# Fitting a minibinder to a Paenibacillus DUF4367 protein

The surface this binder covers on its target, a DUF4367 domain-containing protein from Paenibacillus, is the face of a β-sheet, where hydrophobic and charged side chains mingle, bordered by loops and a helical stretch. The 74-residue binder lays its third helix across the sheet, while its first two helices reach the edges.

Target: MQLRLIWLCMVLFLLCRDSLHAASNPSFEQPYYDIGYKSINESVKECQKYFQRDIKLPKIEPPVTFTHRFGRCTYSKDLKHEINNHYEVEYLNQNNGEIHFMIRITPQKYKIKGFPGIRETMQTYTLQDGTKAIYGITPINGLFNVLVFDKDGWQYILSSDRRLEIVTADVLVQIANSINES

Starting binder: DEERREYAEELEEELEEYLEMFEEFEENGGKVPPDFDNPFFAENPDAYYQFLIRRLLTLMFDLMQVINALEEEE

All structures and binding outcomes here are computed, not measured. Each set of mutations is made on the working design, the best so far, and compared with it.

## Design 1: F51→L + D62→L + Q65→D

Binder F51 rests on target P31, Y32 and I35. D62 forms a salt bridge with target R104, and Q65 hydrogen-bonds to R104, N84 and the backbone of I83 and Y110.

Predicted binding worsens sharply, so the starting binder stays. L51 reaches only Y32, L62 cannot pair with R104, and D65 takes up that salt bridge but loses the hydrogen-bond network. Any of these losses could contribute.

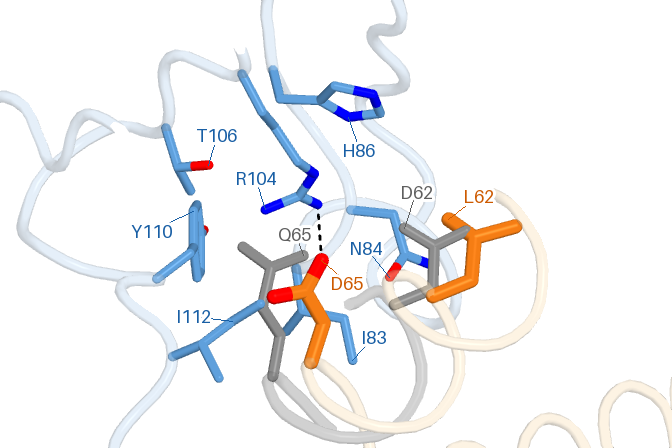
Q65→D and D62→L near target I83, N84, R104 and Y110, with old side chains gray, new ones orange and target residues blue. Here and below, any dashes link polar atoms that lie close in one sampled model; the discussion ignores those that don't recur across predictions.

## Design 2: F61→L + Q65→N + E72→D

Binder F61 lies against target M102, R104, I112, F115 and I157, Q65 makes its hydrogen bonds nearby, and E72 pairs with target K113.

The modelled complex binds about as tightly as the working design, which stands. L61 gives up M102 and F115, N65 keeps every hydrogen bond except that to R104, and D72 still reaches K113. Preserving the chemistry seems to make shorter side chains tolerable.

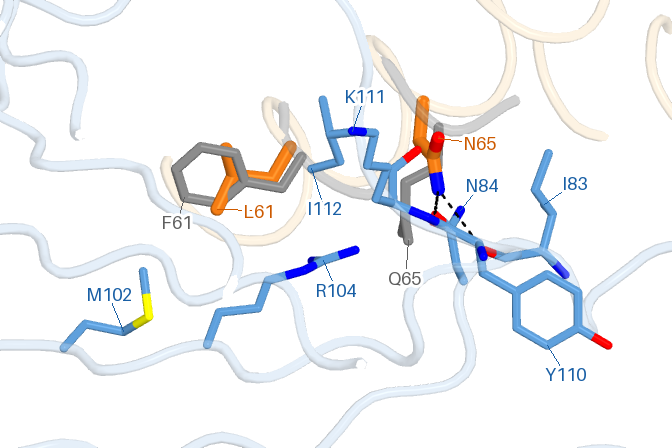
Q65→N and F61→L beside target I83, N84, M102, R104 and I112.

## Design 3: E3→M + Q50→R + F51→M

Binder E3 grazes target K80. Q50 contacts target L92, G97 and the backbone of N93 and I99, while F51 covers P31, Y32 and I35.

Predicted binding is on par with the working design, and nothing is kept. M3 leans on K80, and R50 turns toward F28 and Q94 while still bonding to N93. M51 makes no lasting contact, suggesting that the phenylalanine's packing is dispensable.

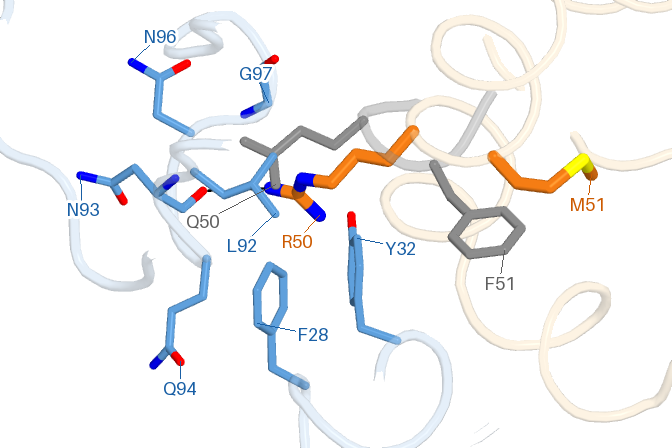
Q50→R and F51→M near target F28, Y32, N93 and Q94.

## Design 4: D37→H + R54→F

Binder D37 sits in a loop with no stable target contact. R54 lies against target Y32, Y37 and E90, hydrogen-bonding to Y37, close to the like charge of R72.

Predicted affinity comes out flat, so neither mutation is adopted. H37 also stays clear of the target, while F54 keeps the packing and adds I35. Extra packing and relief from repulsion may offset the lost hydrogen bond.

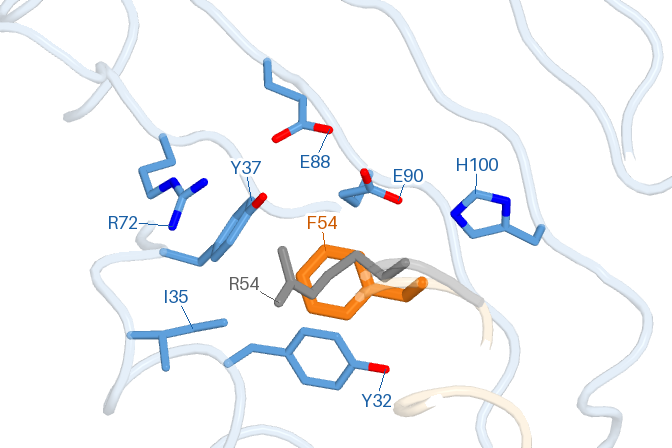
R54→F among target Y32, I35, Y37, R72 and E90.

## Design 5: F22→V + T58→Y + Q65→M

Binder F22 touches target L143, T58 brushes target R72, E88 and R104, and Q65 bonds to the loops around R104.

The variant is predicted to be an equivalent binder and is set aside. V22 loses contact, Y58 reaches E90 and M102, and M65 lies against N84, T106 and I112 without hydrogen bonds. Packing may compensate, but the binder also shifts position, which clouds the interpretation.

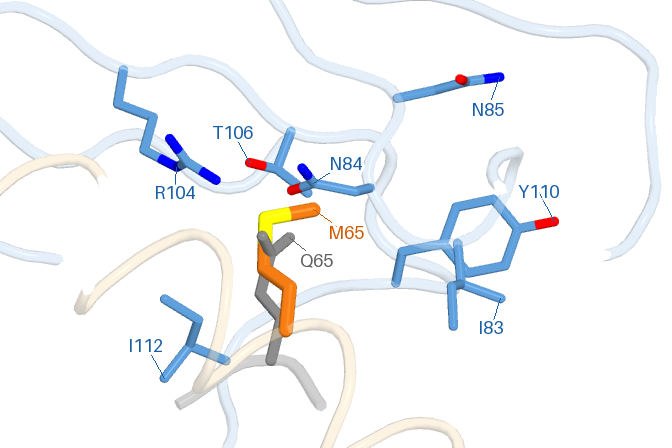
Q65→M beside target N84, R104, T106 and I112.

## Design 6: L19→Y + D37→T

Binder L19, on the first helix, rests on target I140; D37 has no regular partner.

These changes seem to do nothing for predicted binding and are dropped. Y19 swaps I140 for packing and a hydrogen bond with N141, plausibly an even trade at the rim. T37 remains unengaged.

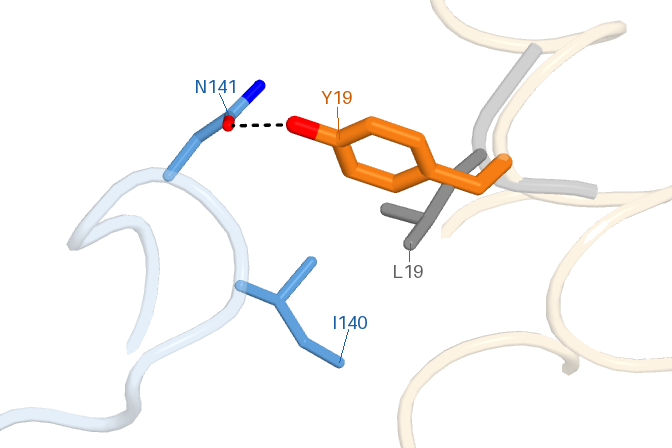
L19→Y next to target I140 and N141.

## Design 7: F22→M + D46→T + R54→K

Binder F22 meets target L143, D46 meets target N96 and G97, and R54 sits against target Y32, Y37 and E90.

Predicted binding holds, leaving the working design in place. K54 reproduces the arginine's contacts, including its proximity to R72. M22 only skims N141 and T46 loosens its hold, so both edge positions probably contribute little.

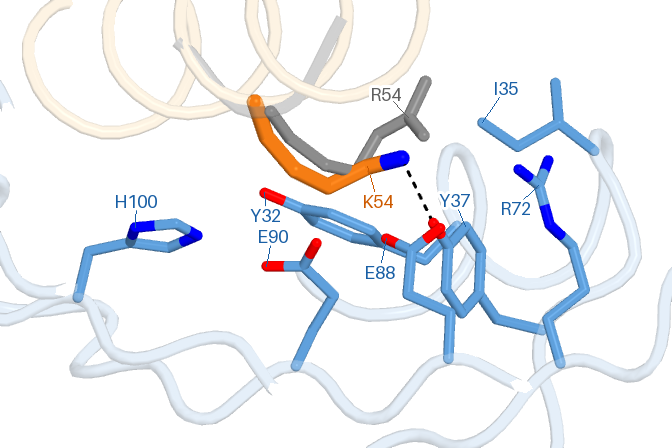
R54→K among target Y32, Y37, R72 and E90.

## Design 8: Y7→L + N38→D + D62→E

Binder Y7 lies on target K80 and H81 and hydrogen-bonds to N84. N38 grazes target P31, and D62 contacts N84 while pairing with R104.

The complex is predicted to bind far less tightly, and the mutations are discarded. L7 loses the hydrogen bond, D38 approaches the like charge of target D34, and E62 misses R104 despite keeping its charge. That bridge also breaks at position 62 in design 1, making it a suspect, though neither design isolates it.

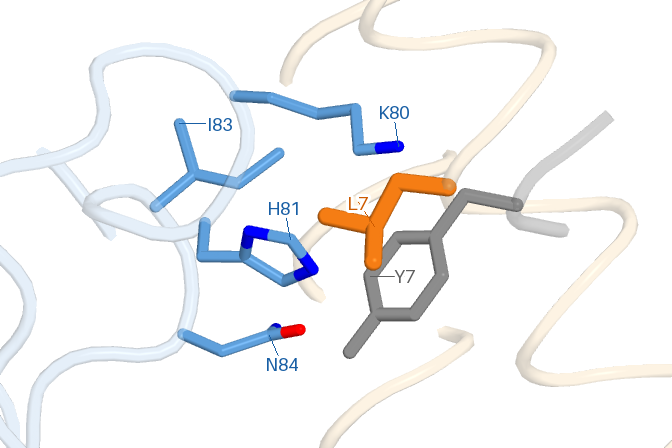
Y7→L beside target K80, H81 and N84.

## Design 9: F41→Y + Y49→R

Binder F41 rests on target P31. Y49 contacts target G97 and hydrogen-bonds to D161 and R163.

Predicted binding is better, and this becomes the working design. R49 forms a salt bridge with D161, bonds to the G97 backbone and reaches E98, although R163 is close by. Y41 only brushes P31, which binder F40 now contacts. The new charge pair may help, but the two mutations share the result.

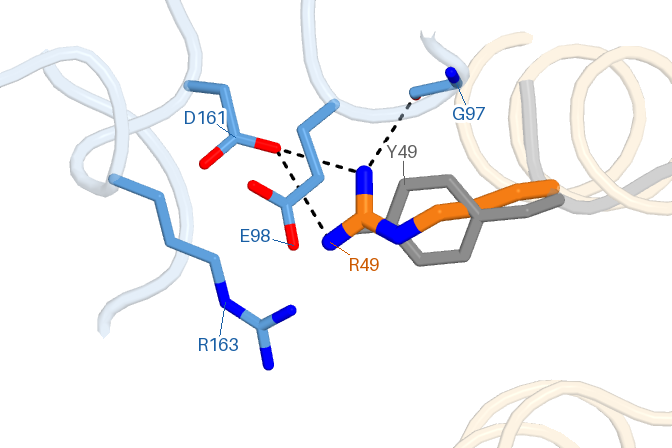
Y49→R near target G97, E98, D161 and R163.

## Design 10: E43→K + A47→G

Binder E43 makes no sustained contact, and A47 sits against target F28.

Predicted affinity is level, so design 9 stands. K43 finds no partner either, and G47 scarcely reaches F28. The alanine's small contact apparently matters little.

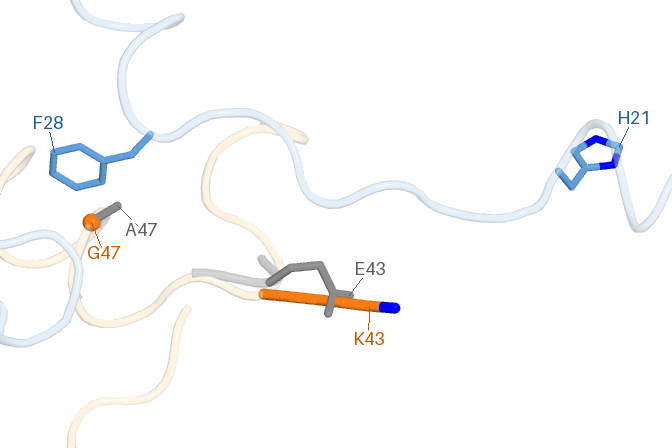
A47→G and E43→K with target H21 and F28.

## Design 11: E43→L + I53→V

Binder E43 is free of the target, whereas I53 packs against target H100 and F144.

The variant behaves as an equivalent binder in the prediction and is not retained. L43 stays unengaged, and V53 keeps both partners, which probably explains why the smaller side chain suffices.

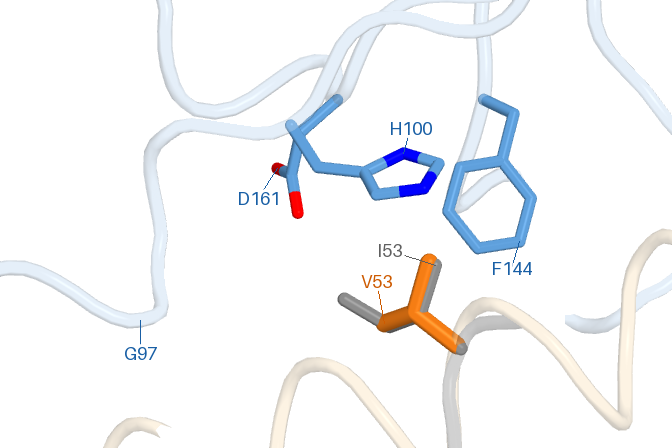
I53→V against target H100 and F144.

## Design 12: E43→G + R49→Y + N68→T

Binder E43 has no steady partner, R49 pairs with target D161 and contacts G97 and E98, and N68 lies on target I112 and K113.

The changes appear neutral for predicted binding, and design 9 remains. G43 stays clear, T68 keeps its neighbours and bonds to the K113 backbone, and Y49 hydrogen-bonds to D161. Since restoring tyrosine costs nothing evident here, the salt bridge alone is a doubtful explanation for the earlier gain.

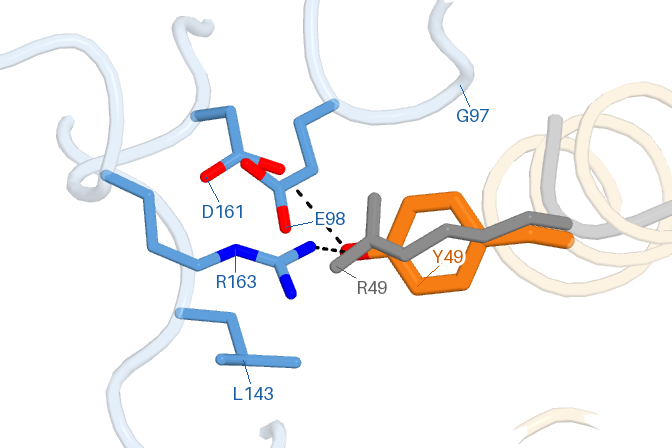
R49→Y near target G97, E98, D161 and R163.

## Design 13: E23→D + M60→Q + Q65→Y

In the working design, binder E23 hydrogen-bonds to target N141, M60 covers target T138, P139 and I140, and Q65 retains its polar network.

Predicted binding worsens, so the set is rejected. D23 loses N141, and Q60 trades P139 for a bond to the I140 backbone. Y65 packs widely and bonds to target T106 and Q155, but abandons the glutamine's hydrogen bonds. The bulky ring may suit this site poorly, though its effect is not isolated.

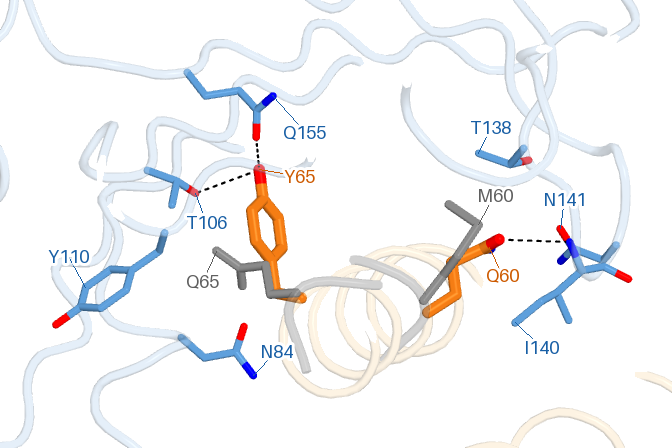
Q65→Y and M60→Q near target N84, T106, T138, I140 and Q155.

## Design 14: L15→I + E26→S + M60→Q

Binder L15 just reaches target I140, E26 pairs with target R163, and M60 spans target T138 to I140.

The complex is expected to bind as tightly as the working design, which is unchanged. I15 settles onto I140, S26 loses the salt bridge, and Q60 keeps all the methionine's partners. Both Q60 and loss of the E23 hydrogen bond are tolerated here, pointing tentatively to Y65 in design 13.

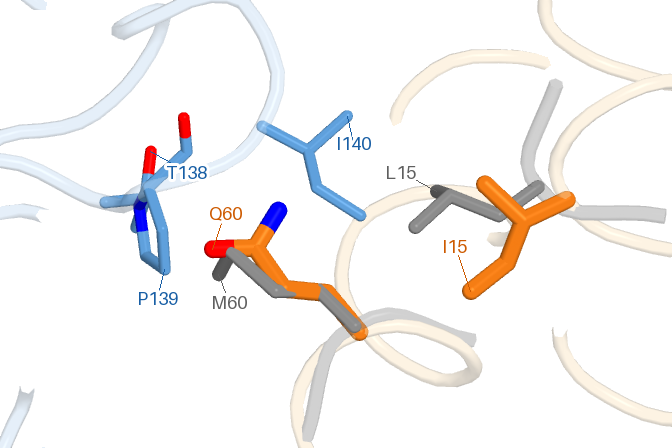
M60→Q and L15→I beside target T138, P139 and I140.

## Design 15: E10→Y + N68→V

Binder E10 forms a salt bridge with target K80, and N68 contacts target I112 and K113.

Predicted binding matches the working design, and neither mutation goes forward. Y10 makes no persistent contact and V68 keeps only K113. The K80 bridge seems expendable, as salt bridges at a solvated edge often are.

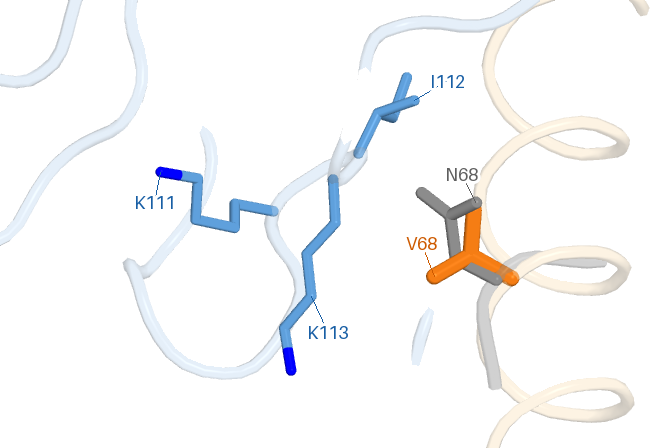
N68→V beside target K111, I112 and K113.

## Design 16: Q50→L + I53→M + M60→Y

Binder Q50 contacts target L92 and G97 and bonds to the backbone of N93, N96 and I99. I53 meets target H100 and F144, and M60 covers T138 to I140.

Predicted affinity goes up, and this is the new working design. L50 exchanges hydrogen bonds for added packing on F28 and H100, and M53 keeps the same partners. Y60 retains the methionine's contacts and extends to P116, bonding to its backbone. Fuller coverage of nonpolar surface is a plausible reason, though no single mutation can be credited.

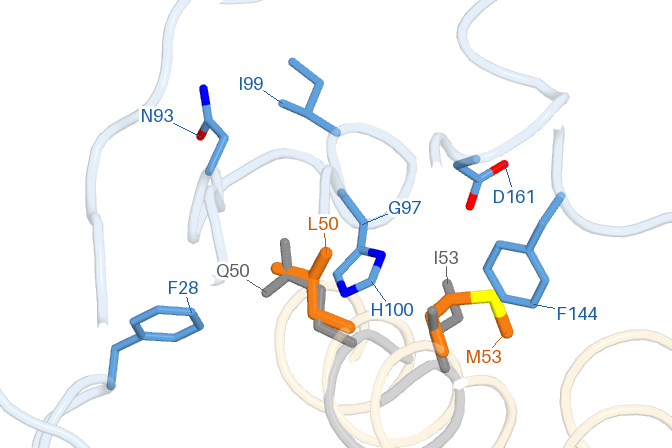
Q50→L and I53→M near target F28, G97, H100 and F144.

## Design 17: Y7→R + M64→L + N68→T

Binder Y7 contacts target K80 and H81 and bonds to N84. M64 rests on target I112 and P116, and N68 on I112 and K113, bonding to the K113 backbone.

The variant is modelled as an equivalent binder, so design 16 stays. R7 and T68 preserve the hydrogen bonds, and L64 adds target F115 to the methionine's partners. The substitutes seem to do much the same jobs.

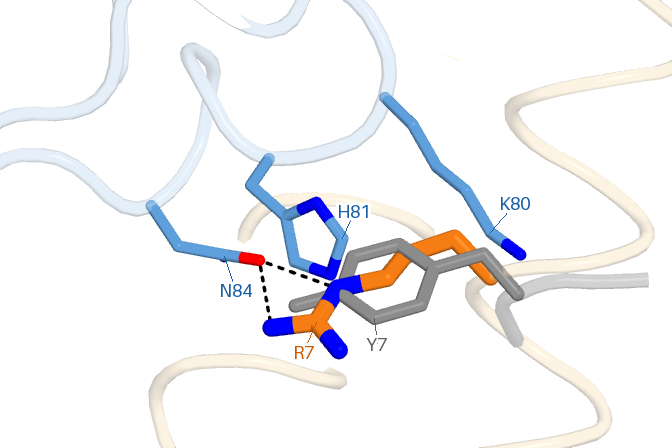
Y7→R beside target K80, H81 and N84.

## What the target wants

The best binder overall is design 16, carrying F41→Y + Y49→R + Q50→L + I53→M + M60→Y. It is predicted to bind far better than the start, with a confidently modelled interface.

Final binder: DEERREYAEELEEELEEYLEMFEEFEENGGKVPPDFDNPFYAENPDAYRLFLMRRLLTLYFDLMQVINALEEEE

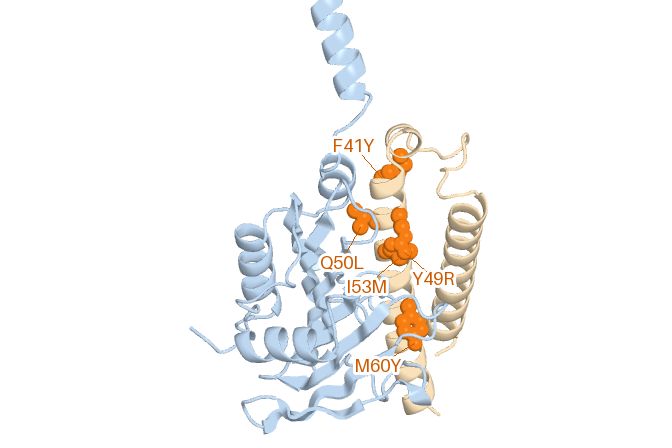
The final complex, with the target pale blue, the binder pale orange and side chains that differ from the start as orange spheres.

The third helix carries the interface. The predictions favor a hydrophobic stripe along it: binder L50 against target F28 and L92, M53 against H100 and F144, the untested L57 on M102 and F144, and F61 and M64 against I112. Smaller hydrophobic residues are tolerated at 53 and 61. At 60, the favored design has a tyrosine spanning target P116 and the T138–I140 loop.

Among polar positions, the predictions favor keeping aspartate at binder 62 to pair with target R104. Position 65 accepts glutamine or asparagine for bonding to the neighbouring loops, and methionine with a shifted pose. Position 49 can engage target D161 with arginine or tyrosine, 54 takes arginine, lysine or phenylalanine, and 7 bonds to target N84 with tyrosine or arginine. Binder 37 and 43 make no lasting contact and vary freely.

The mutations to avoid are chiefly leucine or glutamate at 62 and aspartate or tyrosine at 65, with caution also over leucine at 7 or 51 and aspartate at 23 or 38. Each appears only in combinations predicted to bind worse, so individual blame remains an inference.